Designing a minibinder against a methoxymalonate biosynthesis protein

The site posed a problem of mixed chemistry. On this methoxymalonate biosynthesis protein from Actinomycetes, greasy methionine, valine and leucine side chains lay beside charged glutamates and arginines and stretches of exposed backbone. A binder had to cover the nonpolar surface without cutting polar groups off from water or a partner. Every structure and outcome described here was predicted, and none rests on a binding measurement.

Target sequence: MADDRIRNELRTFVRDRTGIETADGKDLFGQGLISSMFAMELVVYVEETFEVEIVGRDLALDNFRSIDAMATLVGRLRGDDAA

Starting design, a helical minibinder of 94 residues: MSEEDEEIIEAVIRELKEIVRKARRRGEYDYLEPFVDAIISALLALEDDEALEELKRVFKRNKRRFRESAREADEEDEDTSYEEAFERIAKLLQ

Modelled complex:
């Protein structure tokens, strides 16, 4: 339920910015099609949409490599509640 | 990497997040992309002792262009302060 909502938001964002329907497990950066700027845009979008803070090691590119990876990250961060 | 370098990089990350948040609302990435991209590339190498020095080198090489891009973006929207954010990053990377 919450995981479905997270994925729906992420799918919509990626489609709106890239024009491409992307499977949840597809590597967004694997062919050099998505810039480092877009990666930071994903970070900001995730922070604002899901009300989490992404710092330090959580900024690793692997966490943003796919919709699946981002959904996992969000689930982990929301379980720890922001102070 | 020293604790001071980590604090500088974290401060730059904080400024980048604000820049991108504002630019996302306006769709104004073209002016800021070279600047943001250079800093993000260095952030991907956070444990590299040379990452901060590379950031300083790229920033120094492109300082005028980055400042002009930030100023142009601010002229299109009174509510933005990209040039101020640029100057704060410039001070951190002195």
């Amino acid at each position: 339920m919450a995981d479905d909502r997270i994925r729906n938001e992420l799918r919509t964002f990626v489609r709106d910015r890239t024009g491409i329907e992307t499977a949840d497990g597809k590597d967004l950066f694997g062919q050099g099609l998505i810039s480092s700027m877009f990666a930071m845009e994903l970070v900001v979008y995730v922070e604002e949409t899901f009300e989490v803070e992404i710092v330090g090691r959580d900024l690793a590119l692997d966490n943003f490599r796919s919709i699946d990876a981002m959904a996992t990250l969000v689930g982990r961060l929301r379980g720890d509640d922001a102070a | 990497m020293s604790e001071e370098d980590e604090e500088i990089i974290e401060a730059v990350i904080r400024e980048l997040k604000e820049i991108v948040r504002k630019a996302r609302r306006r769709g104004e990435y073209d002016y800021l992309e070279p600047f943001v991209d250079a800093i993000i590339s260095a952030l991907l190498a956070l444990e590299d002792d040379e990452a901060l020095e590379e950031l300083k080198r790229v920033f120094k090489r492109n300082k005028r262009r980055f400042r002009e891009s930030a100023r142009e973006a601010d002229e299109e929207d009174e509510d933005t302060s990209y040039e101020e954010a640029f100057e704060r990053i410039a001070k951190l990377l002195q």

Each step made two swaps in the binder and was compared with the current lead, the best design up to that point.

Step 1. The swaps were Y29N and D37N. The binder's Tyr29, in a loop, rested against the target's Met37 and Glu41, while Asp37, on helix 2, only grazed the target's Ser36 and Met37. The predicted effect was neutral, and the lead was kept. Asn29 still touched the methionine and hydrogen-bonded to the glutamate, and Asn37 settled against both its neighbours, bonding to the methionine's backbone. The binder's Arg24, however, came close to the target's Arg17, and that repulsion may have offset the new bonds.

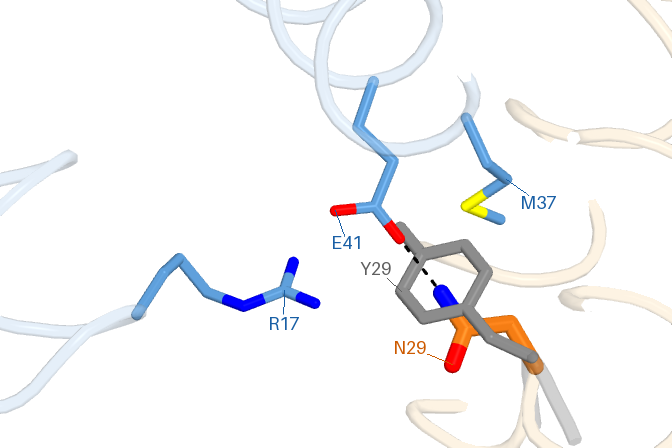
Y29N beside the target's Arg17, Met37 and Glu41, with the old side chain in gray, the new one in orange and target residues in blue. Throughout, dashed lines are the polar contacts of just the one model drawn; the description keeps to bonds found in a majority of the models.

Step 2. Next came K17R and I40Q. Lys17, on helix 1, lay against the target's Val44, formed a salt bridge with its Glu47 and hydrogen-bonded to the backbone of its Ile54. Ile40, on helix 2, touched the target's Ser36 and Met40. The variant was a poorer predicted binder, with no reliable pose from which to read contacts. Arginine keeps the charge, but its broad, flat tip may not have fitted where lysine's did. Glutamine also brought a polar amide to a greasy methionine, so either swap could have been responsible.

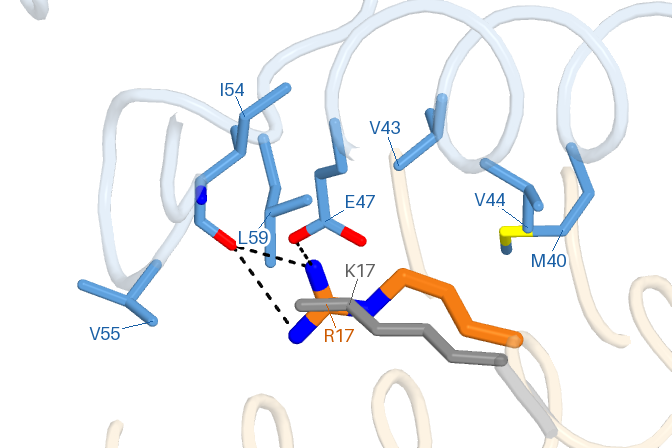
K17R with the surrounding target residues, including Val44, Glu47 and Ile54.

Step 3. K17A was paired with D37Y, changing the lysine that reached the target's Glu47 and Ile54 and the aspartate that skimmed its Ser36 and Met37. The modelled interface deteriorated sharply, and the binder could not be placed with confidence. Alanine can make neither a salt bridge nor a side-chain hydrogen bond, which was a plausible cause, although the bulky tyrosine may also have crowded the target.

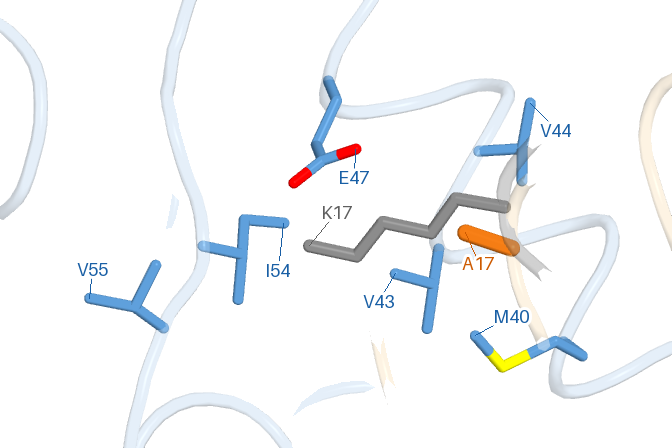
K17A near the target's Val44, Glu47 and Ile54.

Step 4. K17R returned, now with D37E, so that both the salt-bridging lysine and the lightly touching aspartate kept their charges and grew larger. The predicted effect was negative, and the pose was again uncertain. Two setbacks now shared Arg17 in the binder, suggesting that this position needed lysine's shape as well as its charge, though the swap was never tested alone.

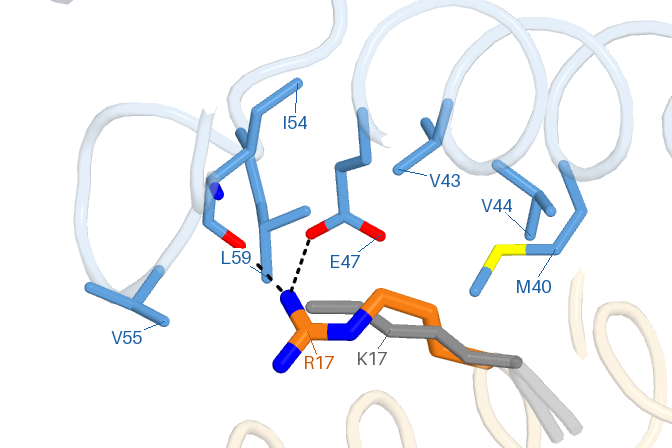
K17R shown with target residues including Val43, Val44, Glu47 and Ile54.

Step 5. L16K and R24T both altered helix 1, where Leu16 leaned on the target's Met40 and Arg24 paired with its Glu48. The result was a much poorer predicted binder that found no dependable placement. Lysine would have put a charge against a nonpolar side chain, and threonine is too short and uncharged to replace the salt bridge. Their separate costs could not be told apart.

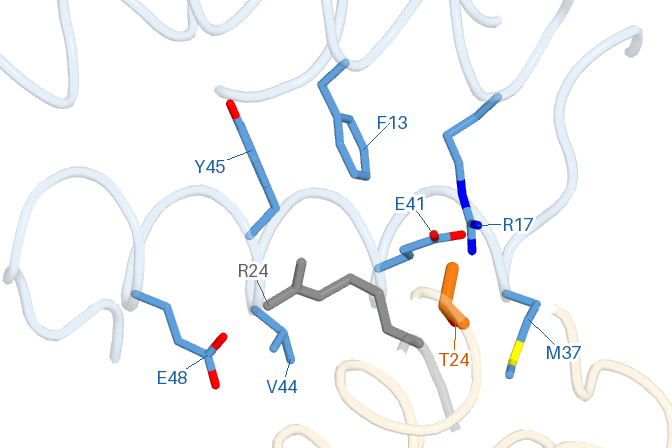
R24T, laid onto the earlier design's pose, near the target's Glu41, Val44, Tyr45 and Glu48.

Step 6. L16Y and V20L enlarged two nonpolar residues of helix 1. Leu16 touched the target's Met40, and Val20 sat among its Met37, Met40, Glu41 and Val44. The modelled interface deteriorated, leaving no trustworthy pose. Larger side chains help only where there is space to fill, and one or both of these may have held the helix away from the target.

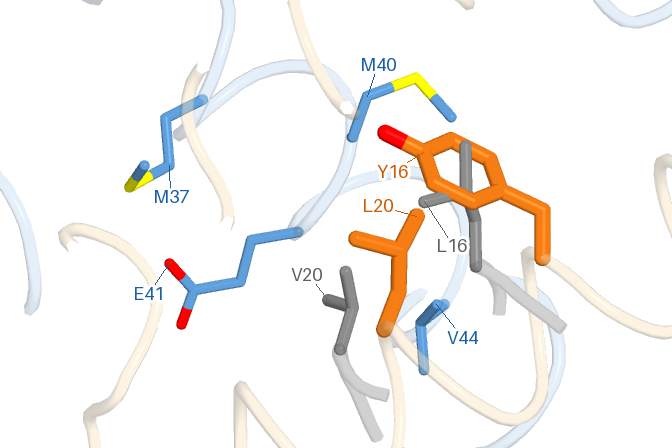
V20L and L16Y facing the target's Met37, Met40, Glu41 and Val44.

Step 7. A45E, on helix 2, and A51R, on helix 3, replaced alanines that had no lasting contact with the target. The modelled interface improved, and both swaps passed into the new lead. Glu45 made no steady contact either, and Arg51 only brushed the target's Arg57 and Leu59, but the binder's Asp48 gained a salt bridge to that target arginine. The benefit may therefore have been indirect, with the new charges helping to position the binder's loop around Asp48.

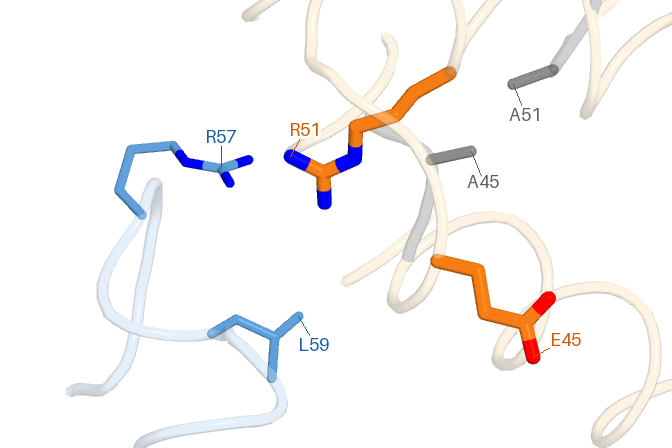
A51R and A45E, with the target's Arg57 and Leu59.

Step 8. E10V and D37S changed two acidic residues. In the current lead, Glu10 on helix 1 hydrogen-bonded to the backbone of the target's Gly56, and Asp37 now bonded to the backbone of its Ser36 and Met37. This design was a poorer predicted binder. Val10 had no stable contact, and Ser37 scarcely reached the target. Carboxylates are good partners for exposed backbone NH groups, so losing these bonds probably explained the decline.

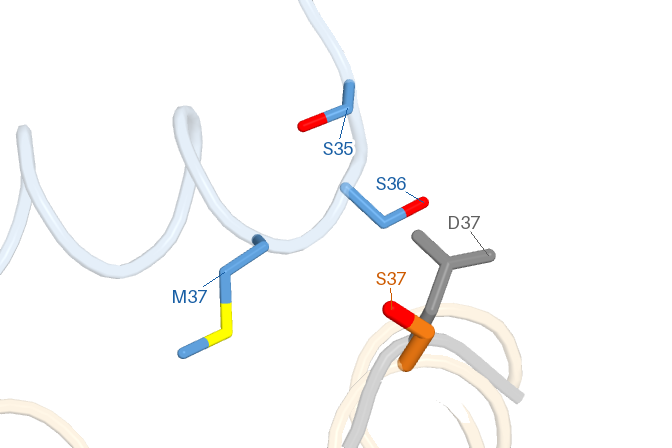
D37S beside the target's Ser35, Ser36 and Met37.

Step 9. R21M and R51G replaced two arginines. Arg21, on helix 1, lay across the target's Val44 and formed a salt bridge with its Glu48, while Arg51 lightly touched its Arg57 and Leu59. The predicted effect was strongly negative, and no convincing pose emerged. Methionine could in principle cover the valine but could not pair with a glutamate. Glycine, being flexible, may also have loosened helix 3.

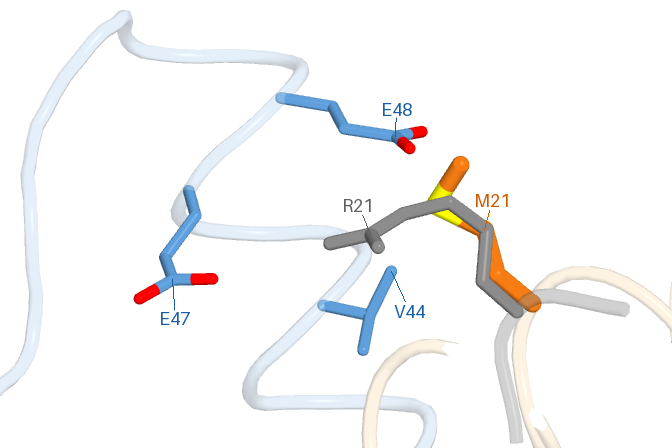
R21M near the target's Val44, Glu47 and Glu48.

Step 10. V20I was combined with D37E. Val20 nestled among the target's Met37, Met40, Glu41 and Val44, and Asp37 bonded to the backbone of its Ser36 and Met37. The modelled interface was essentially no better or worse, so the lead stood. Ile20 kept its contacts except the target's Met37, which Glu37 touched without the backbone bonds. Meanwhile the binder's Ile40 reached that methionine and its Leu44 reached the target's Ser36, perhaps compensating. That D37E was tolerated here cast further suspicion on K17R in step 4.

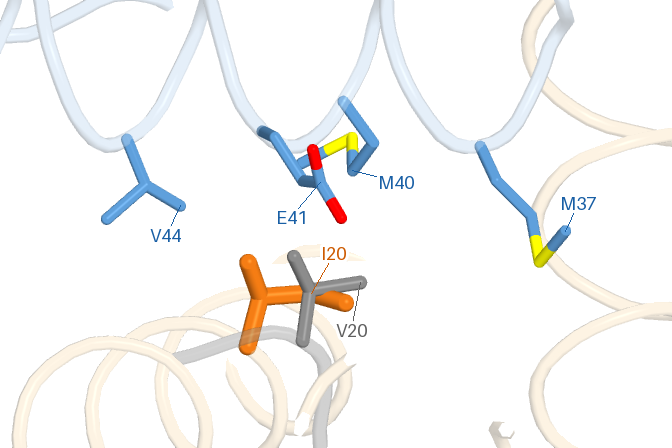
V20I among the target's Met37, Met40, Glu41 and Val44.

Step 11. R21E and R51S revisited the arginine paired with the target's Glu48 and the one skirting its Arg57 and Leu59. The modelled interface deteriorated severely, and the binder's position became uncertain. Glu21 would have faced the target's Glu47 and Glu48, turning attraction into repulsion. Together with step 9, this suggested a need for positive charge at position 21, although both steps also removed Arg51.

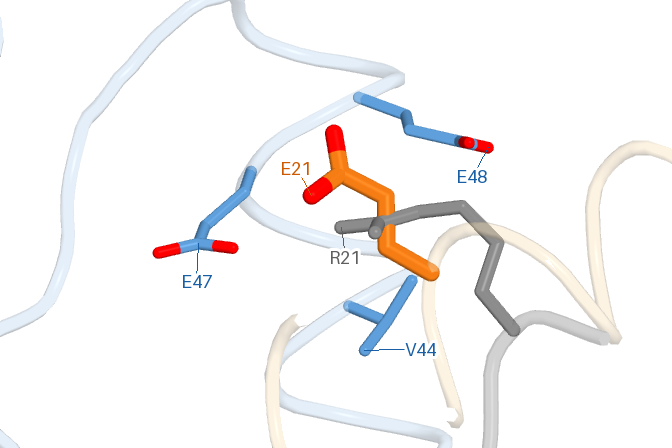
R21E opposite the target's Val44, Glu47 and Glu48.

Step 12. The swaps were E10Q, at the glutamate bonded to the backbone of the target's Gly56, and R51Y, at the arginine near its Arg57 and Leu59. They made a poorer predicted binder. Gln10 only just reached the glycine, Tyr51 made no steady contact, and the salt bridge from the binder's Asp48 to the target's Arg57 disappeared. A neutral amide seemed a weak substitute for the carboxylate. The salt bridge had arrived with Arg51 and now left with it, hinting that this arginine supported it.

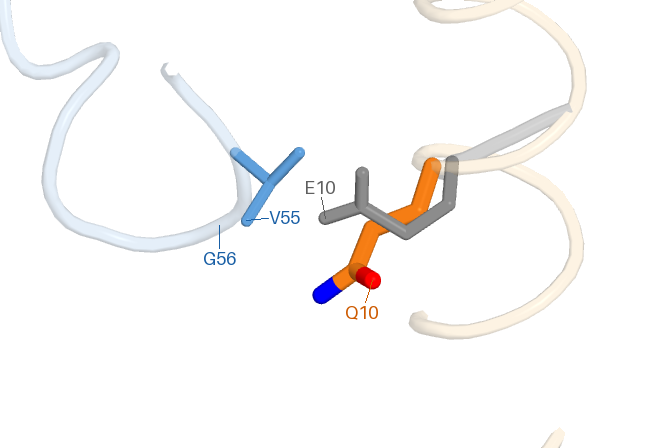
E10Q next to the target's Val55 and Gly56.

Step 13. K17M and L44K took a charge from one position and added one at another. Lys17 engaged the target's Val44, Glu47 and Ile54, and Leu44, on helix 2, rested on its Ala60. The predicted effect was heavily negative, with no credible pose. Methionine is about as long as lysine but lacks the ammonium group that made both polar contacts. Lys44 may have added the cost of burying a charge against a nonpolar patch.

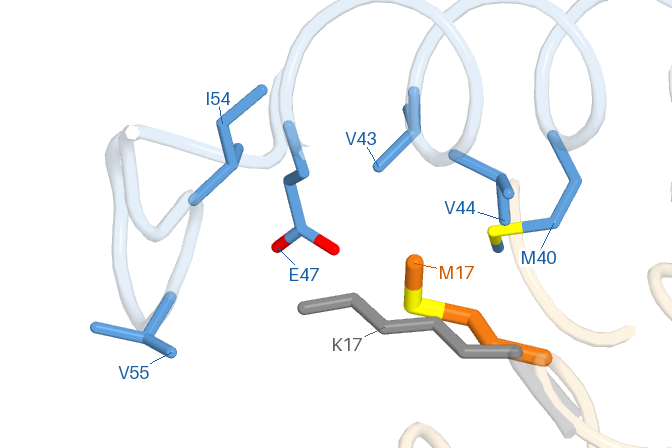
K17M, laid onto the earlier design's pose, near the target's Val44, Glu47 and Ile54.

Step 14. F35E and I40A both lay on helix 2. Phe35 had no consistent target contact, whereas Ile40 pressed on the target's Ser36 and Met40. The variant was a better predicted binder and became the current lead, carrying both swaps forward. Glu35 stayed clear of the target, Ala40 touched the serine, and the binder's Leu44 gained contacts with the target's Ser36 and Leu61. The small alanine may have let helix 2 settle closer, though an effect of Glu35 on the binder's own fold could not be excluded.

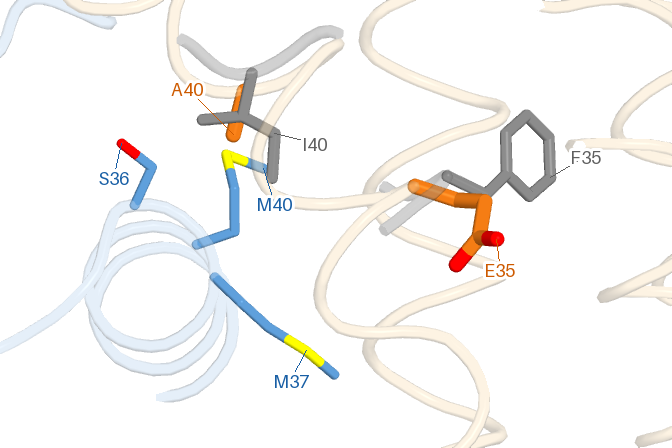
I40A and F35E, with the target's Ser36, Met37 and Met40.

Step 15. K56R, on helix 3, and E78G, in a loop, changed residues that did not steadily touch the target. The predicted effect was positive, and both swaps joined the lead. Neither new residue made a lasting contact, and the binder's Tyr29 lost its contact with the target's Met37. The contacts did not explain this gain.

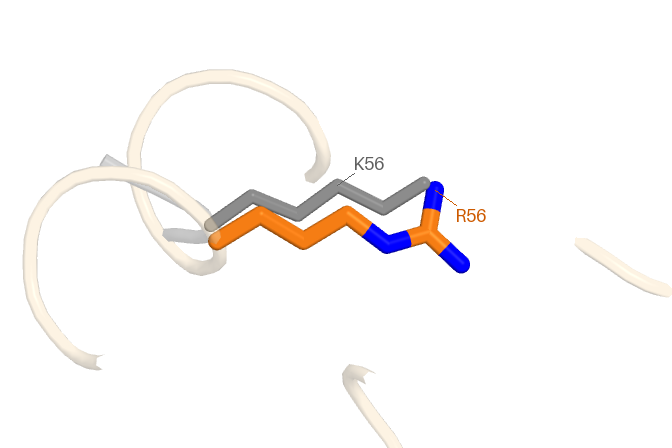
K56R, with no target residue close enough to be drawn.

Step 16. Y29T was tried with K91E. Tyr29 now lay against the target's Arg17 and Glu41, while Lys91, on helix 4, had no regular target contact. The design was about as good a predicted binder as the lead, which was retained. Thr29 touched the target's Met37 and Glu41, and Glu91 stayed out of contact. The binder's Val20 regained the methionine and its Arg24 touched the glutamate. As in step 1, position 29 appeared to tolerate a smaller polar residue.

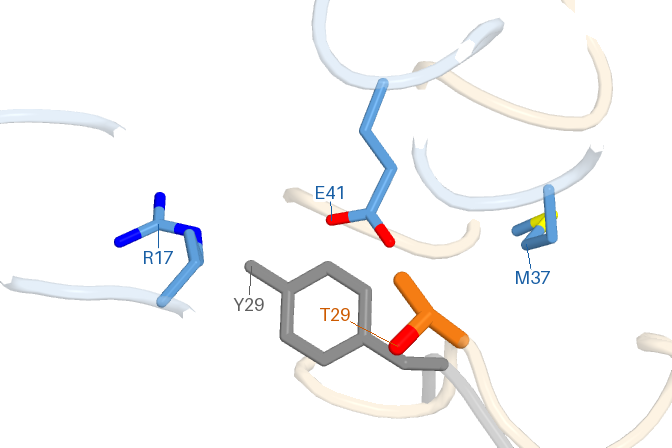
Y29T beside the target's Arg17, Met37 and Glu41.

The best design was the lead from step 15, carrying F35E, I40A, A45E, A51R, K56R and E78G. It was a far better predicted binder than the start, and its interface was modelled with confidence.

Final sequence: MSEEDEEIIEAVIRELKEIVRKARRRGEYDYLEPEVDAIASALLELEDDERLEELRRVFKRNKRRFRESAREADEEDGDTSYEEAFERIAKLLQ

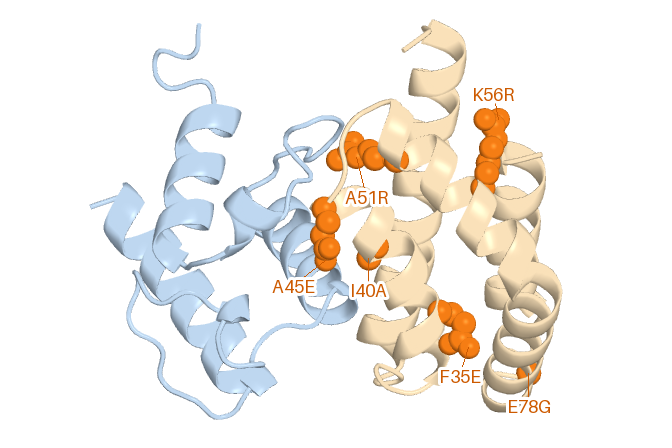
The whole final complex, with the target in pale blue, the binder in pale orange and side chains that differ from the start as orange spheres.

Although paired swaps left individual contributions uncertain, the predictions favored a compact nonpolar core ringed by polar contacts. On helix 1, the binder's Leu16 and Val20 covered the target's Met40 and Val44 between them, and Ile13 met its Leu59. On helix 2, a small Ala40 sat against the target's Ser36 and Met40, and Leu44 reached its Leu59, Ala60 and Leu61.

Around that core, the models favored lysine at binder position 17, for the target's Glu47 and Ile54 backbone, and arginines at 21 and 24, which finally paired with its Glu47 and Glu48, respectively. They favored carboxylates at binder positions 10 and 37 for exposed target backbone and at 48 for the target's Arg57, with the binder's Arg51 nearby, bonding in the final model to the backbone of the target's Gly56 and Leu59. The changes to avoid, by these predictions, were replacing Lys17 even with arginine, removing or reversing the positive charges facing the target's glutamates, stripping Glu10 of its carboxylate, and putting charge or much extra bulk into the nonpolar core.